Interviewer: A proline sits in a target loop, flanked by serine and asparagine, with the binder's aromatic rings gathered around it. What are we looking at?

Designer: A DUF1579 domain-containing protein from the Bacteroidota/Chlorobiota group, possibly just one domain, facing a 76-residue helical minibinder. The complexes are computed models, and every outcome is a prediction drawn from them, not a measurement.

Interviewer: The target sequence is: MKKLTLVLLTFLFCGSSWSQTLDKYPFESSDKHPFGLLNPKAPRQTGDFASMIGQSECFSANRKPDGSWQDSLKMLWTFKYIMNGMAVQDETLKEDGKHSGSIRQYNADSAQWYVSYYSSSFAPNVLPVWHGNLMDGKIVLKMKQKSPNGLDGYSRLTFYEISDDSFKWIGEWVNDQETIVYPFWKISCHKKIDDKL

The starting binder is: MEKFESEEDIIKFWKDNFKKAKKKAKKSGDSDYSALSSMLDKLLKAIDEGDSDFWNYYIYFSSDEKLYNKQLELLK

The predicted pose of the binder on its target:
């Protein structure tokens, strides 16, 4: 009886305190909005990923070191609003156990996105950061990246063919002259059908 | 800077550069190269195993300017 009573009091206190905390943060993820909502106080461009918000069933393929493409792997890609709708976070869960994510924030002063990348494969001293914008229906993110032999260039990440129910993504290395384009990762996604709607 | 004629040239060049840099870093005996040697081991192991996570390691390597510039210095 004492254990059951303590459990009931704990649930009542946690439930009540939790509900009032969620009321203060109406754009945070919740049972009603499992992927959160865009905060109207955020920079308007924070909504540029709206088509991706939710879960998508994807096929992912990376370029192998010999230049061939791996066979496609299944990947679950989740996008949500975080920090009370002030930013976007994504997570990939890939069938080979190599998972990744990014924190995505729009900076109104510099008028661009900043996207910090992390993965389950390695915890680096410095996270790579891409920057860029939505332009002409594509989200294009770049990070300066020299080739191993010192050629100047950048990695370019592109969300493209964005629609209500699907999108594609490609990672490329590009030299500064844009005469060499080397694709290293490609993803195609369809939005997961939510049978709870 | 040399112009690559094909994707095969780029891939061969990466492997050869990492091997050369690792060998030079080891021969130096300088503890300042130990972090570079560890990263080059990850890159070379991924190449040997055909591990597609190679690009993850390369992204982390190339975004760490300190390690990347040390690799270039060794290859001069």

Each step changes the running best binder. Is Gly50→Asn predicted to outperform the start?

Designer: Yes, and it becomes the running best. The loop glycine only grazes the target's Lys64 and Pro65. Asparagine rests against target Lys64 and Asp66 and hydrogen bonds to Asp66, including its backbone. Its amide probably helps anchor this polar loop.

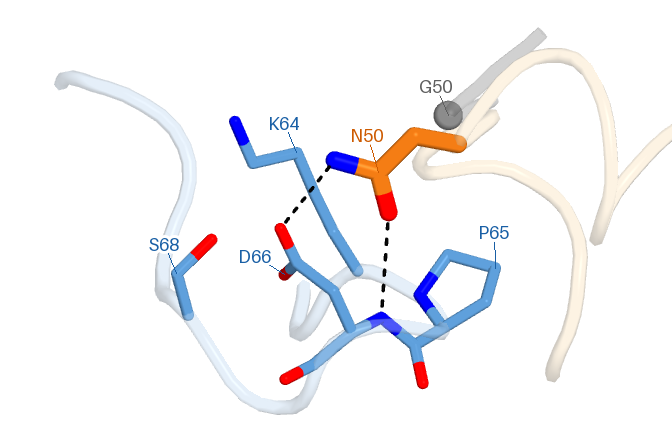
Gly50→Asn near target Lys64, Pro65 and Asp66, with the old residue gray, the new one orange and target residues blue. Each close-up shows one of several predicted models, with close polar atoms joined by dashes; some don't hold up in repeat predictions, and the text doesn't count them.

Interviewer: If we introduce Glu2→Lys, should we expect improvement?

Designer: No, expect no meaningful change, so glutamate stays. Neither residue holds steady contact with the target, which may be why reversing the charge matters little.

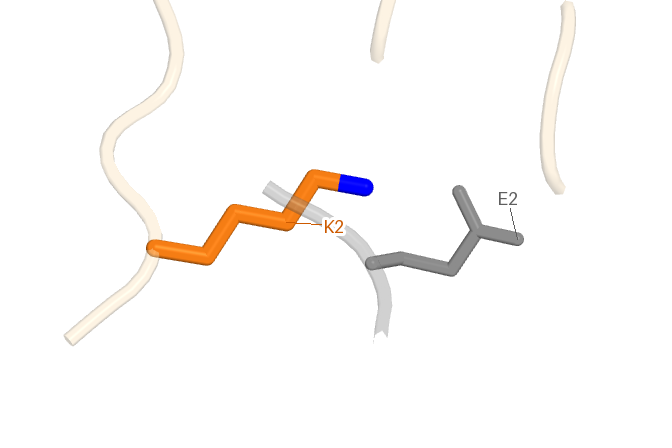
Glu2→Lys, with the old binder overlaid on the new pose and no target residue close enough to draw.

Interviewer: Does Phe13→Trp weaken or strengthen predicted binding?

Designer: Neither, and phenylalanine stays. Either ring, projecting from helix 1, lies against the target's Asn149. The larger one finds no additional partner.

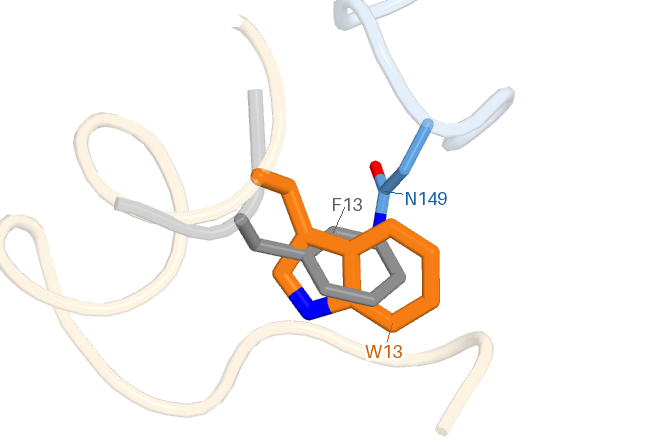
Phe13→Trp beside target Asn149.

Interviewer: Does Ser63→Ala outperform the running best in the models?

Designer: Yes, and it carries forward. Serine in helix 3 touches the target's Pro128, while alanine also reaches target Met143. A methyl group plausibly suits these nonpolar neighbours better than a hydroxyl, and alanine favors helices. Contacts shift elsewhere too, so the cause may not be purely local.

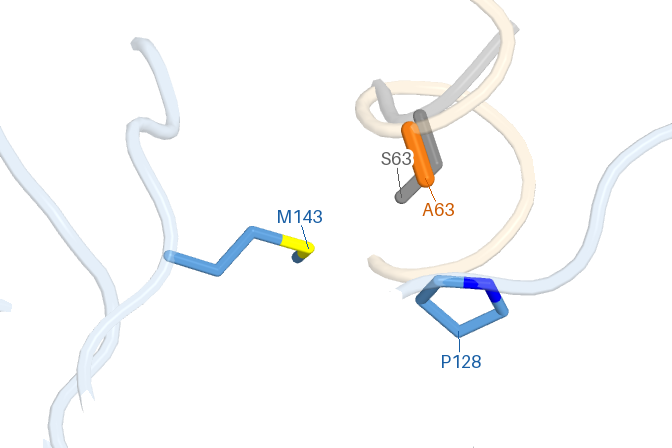
Ser63→Ala beside target Pro128 and Met143.

Interviewer: With Ile10→Leu, should we expect a better binder?

Designer: No, expect a decline, so isoleucine stays. This helix 1 residue meets the target's Trp173. Leucine keeps that contact and adds target Tyr182, although binder Trp55 loses target Pro148. The contacts offer no clear explanation.

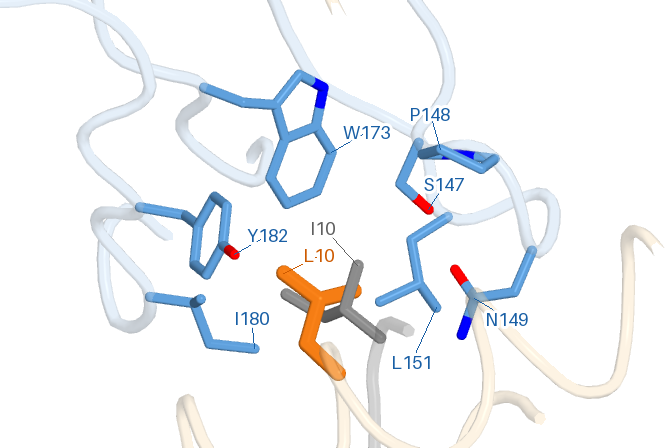
Ile10→Leu among target residues including Trp173, Ile180 and Tyr182.

Interviewer: Does Trp14→Phe weaken or strengthen modelled binding?

Designer: It strengthens it, giving a new running best. Tryptophan spans the target's Pro65 and Pro148, whereas phenylalanine settles against target Ser147 and Pro148. Binder Phe4 now reaches target Trp173, and binder Phe13 reaches target Leu151. The smaller ring may let helix 1 seat better, despite hydrogen bonds lost from helix 3.

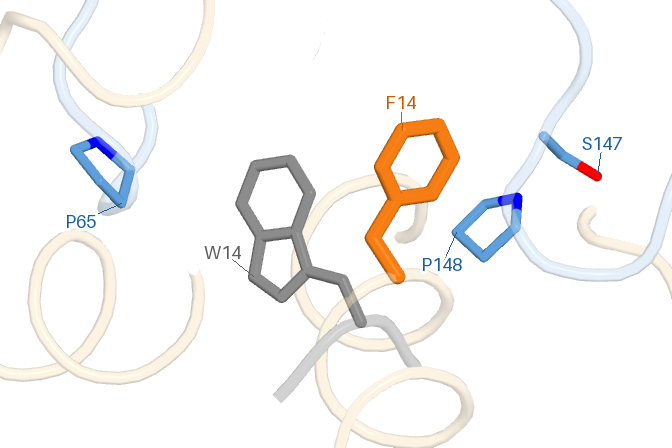
Trp14→Phe near target Pro65, Ser147 and Pro148.

Interviewer: Is Ser52→Val predicted to beat the running best?

Designer: No, it falls far behind and is dropped. The loop serine only brushes the target, while valine presses against its Asn62, Lys64 and Gln70. Binder Phe4 and Ile10 both lose target Trp173. A branched, greasy group in these polar surroundings may push the binder out of position.

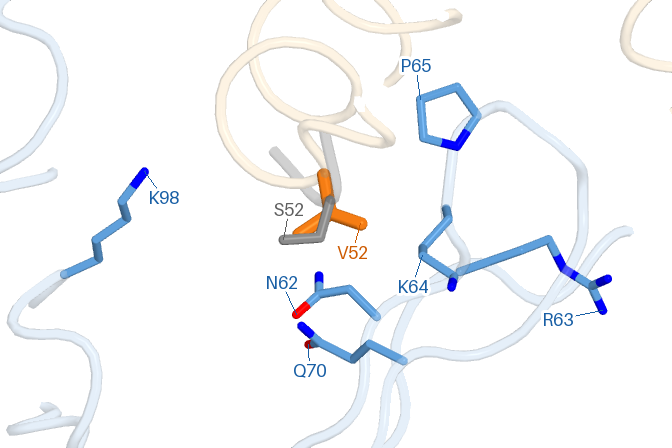
Ser52→Val near target Asn62, Lys64 and Gln70.

Interviewer: Should we expect a gain from Ile10→Val?

Designer: No, expect a decline. In the running best, isoleucine now touches the target's Trp173 and Tyr182, but the shorter valine retains only Tyr182. Since leucine also fares worse, both reach and shape seem to matter. Isoleucine stays.

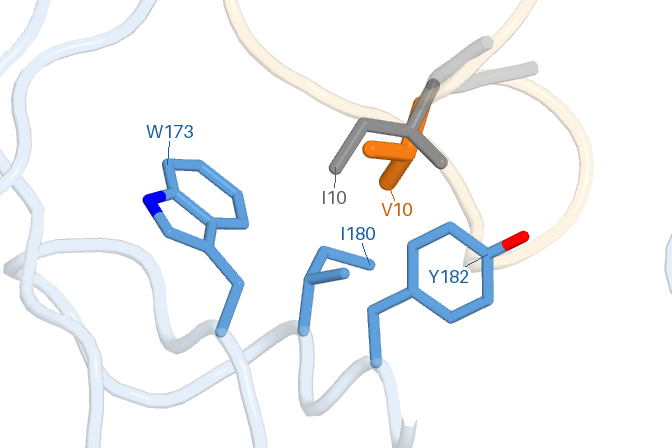
Ile10→Val beside target Trp173, Ile180 and Tyr182.

Interviewer: Which way does Phe13→Val move predicted binding?

Designer: It weakens it, so we keep phenylalanine. The ring covers the target's Asn149 and Leu151, whereas valine scarcely reaches Asn149. Given that tryptophan is tolerated, this spot appears to need a broad side chain.

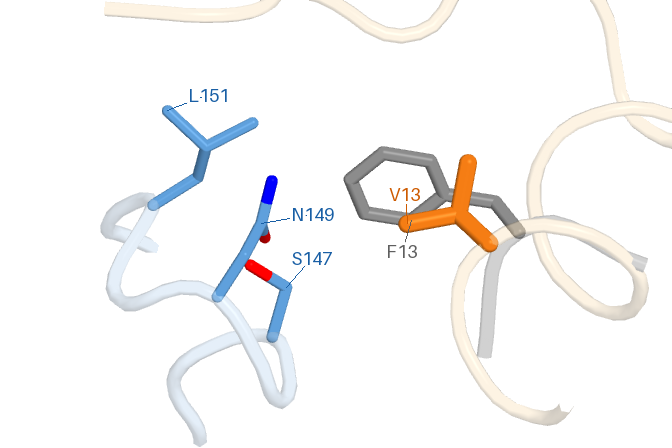
Phe13→Val near target Ser147, Asn149 and Leu151.

Interviewer: Does Tyr60→Ser outperform the running best in the predictions?

Designer: No, it underperforms and is set aside. From helix 3, tyrosine nestles among the target's Tyr117, Phe122, Pro124 and Pro128 and hydrogen bonds to its Ser119. Serine keeps only the Phe122 contact. The loss could reflect the missing ring, the missing bonds, or both.

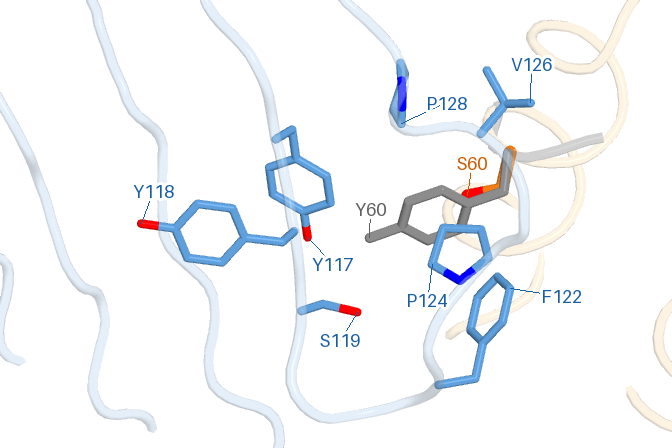
Tyr60→Ser among target residues including Tyr117, Ser119, Phe122 and Pro128.

Interviewer: And should we expect improvement from Tyr60→Arg?

Designer: No, expect a decline, and tyrosine stays. Arginine hydrogen bonds to the target's Ser119 and touches its Phe122, but gives up the other rings. Bonding to Ser119 apparently isn't enough, and a charged, flexible chain probably suits this pocket poorly.

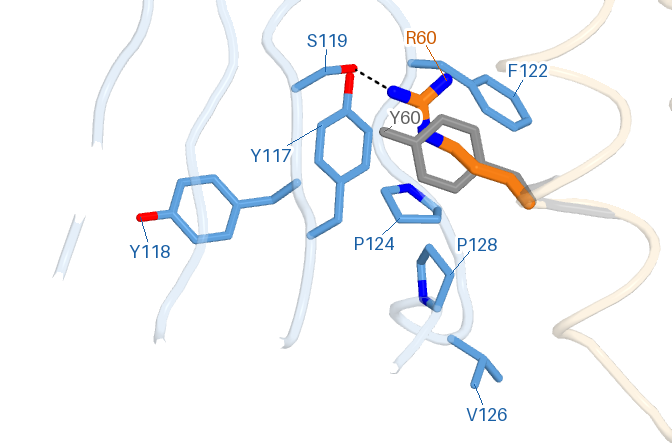
Tyr60→Arg near target Tyr117, Ser119, Phe122 and Pro124.

Interviewer: Does Leu72→Ala weaken or strengthen computed binding?

Designer: It weakens it greatly and is discarded. Leucine in helix 4 leans on the target's Asn149, where alanine makes no lasting contact. Binder Glu2, Ile10 and Ile11 lose target contacts as well, so leucine may also brace the binder's own helices.

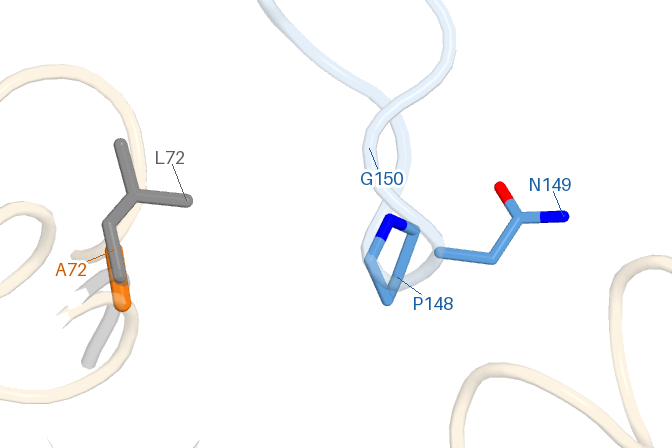
Leu72→Ala beside target Pro148, Asn149 and Gly150.

Interviewer: Is Tyr60→Phe predicted to outperform the running best?

Designer: No, they perform alike, so tyrosine remains. Phenylalanine forgoes hydrogen bonding to the target's Ser119, yet keeps all the ring contacts and also lies against target Tyr118 and Ser119. Taken with serine and arginine, this suggests the aromatic ring matters and the hydroxyl is dispensable.

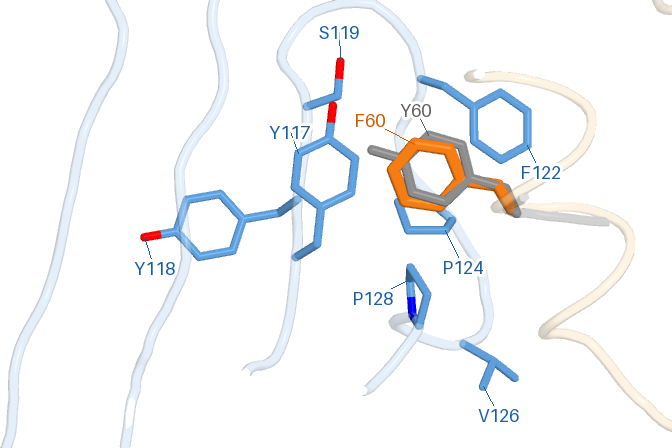
Tyr60→Phe among target residues including Tyr117, Tyr118, Ser119 and Phe122.

Interviewer: If we introduce Glu7→Leu, should we expect a better binder?

Designer: No, expect a steep decline, so glutamate stays. From helix 1, it forms a salt bridge with the target's Arg63 and rests on its Tyr182. Leucine touches only target Gly67, and binder Phe4, Ile10 and Ile11 each shed contacts. The charge pair likely holds this end of the helix in place.

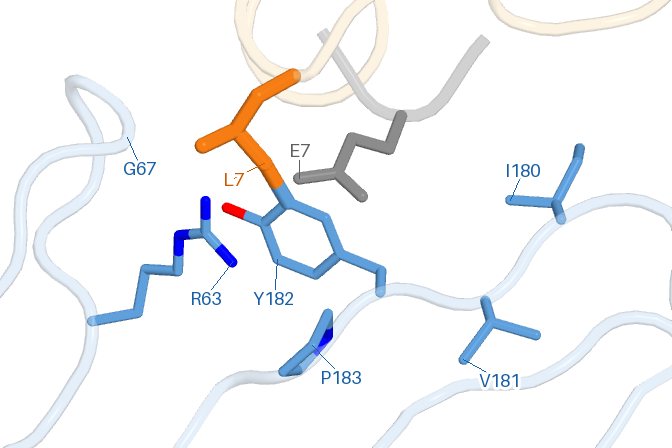
Glu7→Leu near target Arg63, Gly67 and Tyr182.

Interviewer: Does Tyr68→Arg weaken or strengthen predicted binding?

Designer: It weakens it and isn't kept. This helix 4 tyrosine lies along the target's Lys146 and Pro148, hydrogen bonding to the backbone of its Ser147 and Gly150. Arginine merely skims Lys146. It loses both the fit and the bonds, and the neighbouring positive charge may be unwelcome.

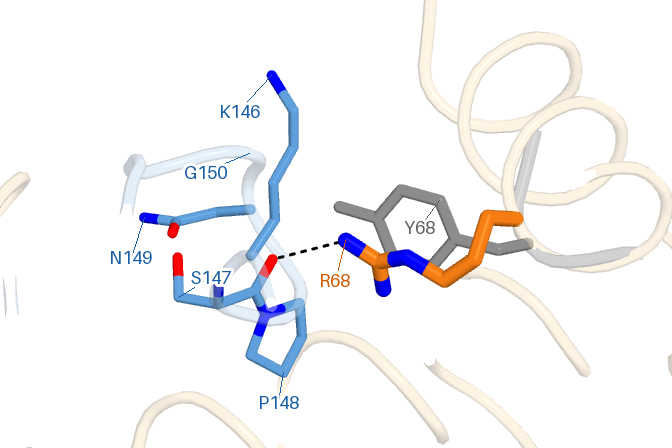
Tyr68→Arg beside the target loop from Lys146 to Gly150.

Interviewer: Does Tyr58→Trp come out ahead in the models?

Designer: No, they perform alike, and tyrosine stays. From helix 3, it contacts the target's Gln145 and Pro148 and hydrogen bonds to its Lys146 backbone. Tryptophan drops that bond but covers target Ser147 and Pro148. Keeping a ring against the proline may be what counts.

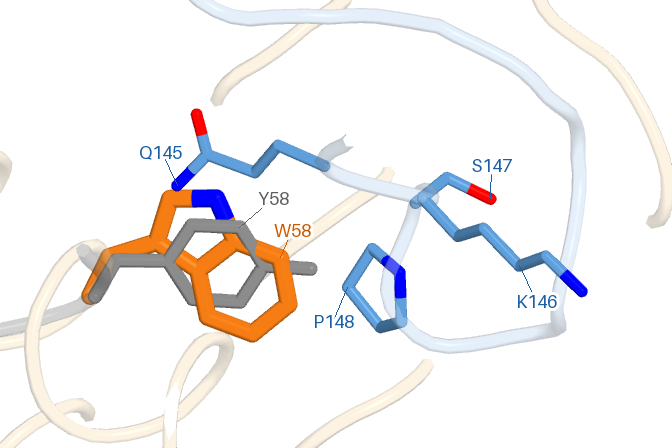
Tyr58→Trp beside target Gln145, Lys146, Ser147 and Pro148.

Interviewer: Should we expect improvement with Leu75→Tyr?

Designer: No, expect a decline, so leucine stays. Either side chain meets the target's Asn149 from helix 4. With tyrosine, however, binder Tyr68 loses target Pro148 and binder Phe4 loses target Leu151, so the bulkier ring may disturb the fit around that loop.

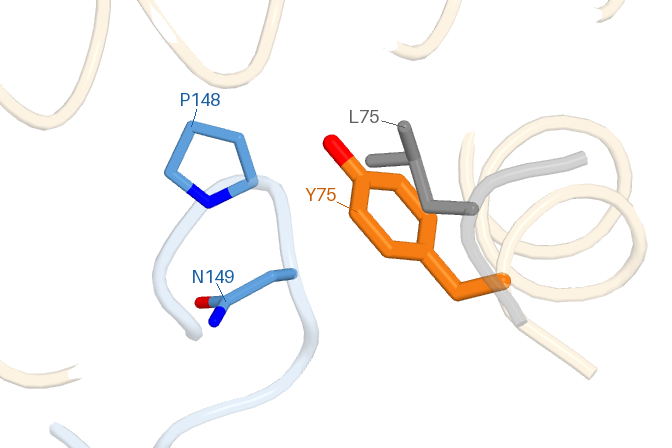
Leu75→Tyr beside target Pro148 and Asn149.

Interviewer: Which design is best overall?

Designer: The one carrying Trp14→Phe + Gly50→Asn + Ser63→Ala. It is predicted to bind far better than the start, with a confidently modelled interface. Its sequence is: MEKFESEEDIIKFFKDNFKKAKKKAKKSGDSDYSALSSMLDKLLKAIDENDSDFWNYYIYFSADEKLYNKQLELLK

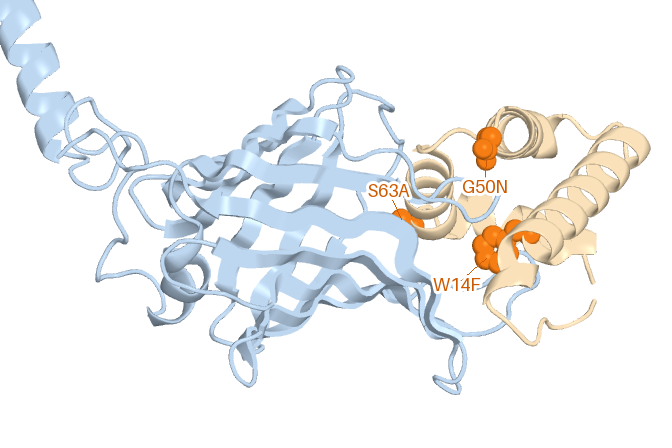
The final complex, with the target pale blue, the binder pale orange and side chains that differ from the start as orange spheres.

Interviewer: What does this target want from a binder?

Designer: The predictions favor a close fit around the target loop containing Pro148 and Asn149. On the binder, that means aromatic rings at 13 and 58, phenylalanine rather than tryptophan at 14, tyrosine at 68, and leucines at 72 and 75. Position 60 needs an aromatic ring for the pocket by target Tyr117 and Phe122. Isoleucine at 10 suits target Trp173 and Tyr182, and alanine at 63 suits target Pro128.

For polar anchors, they favor glutamate at binder position 7, facing target Arg63, and asparagine at 50, facing target Asp66. They argue against shrinking the side chains at 10, 13, 60 or 72, putting arginine at 60 or 68, enlarging 75, or placing greasy groups at 7 or 52. Extra contacts alone are no assurance of better predicted binding.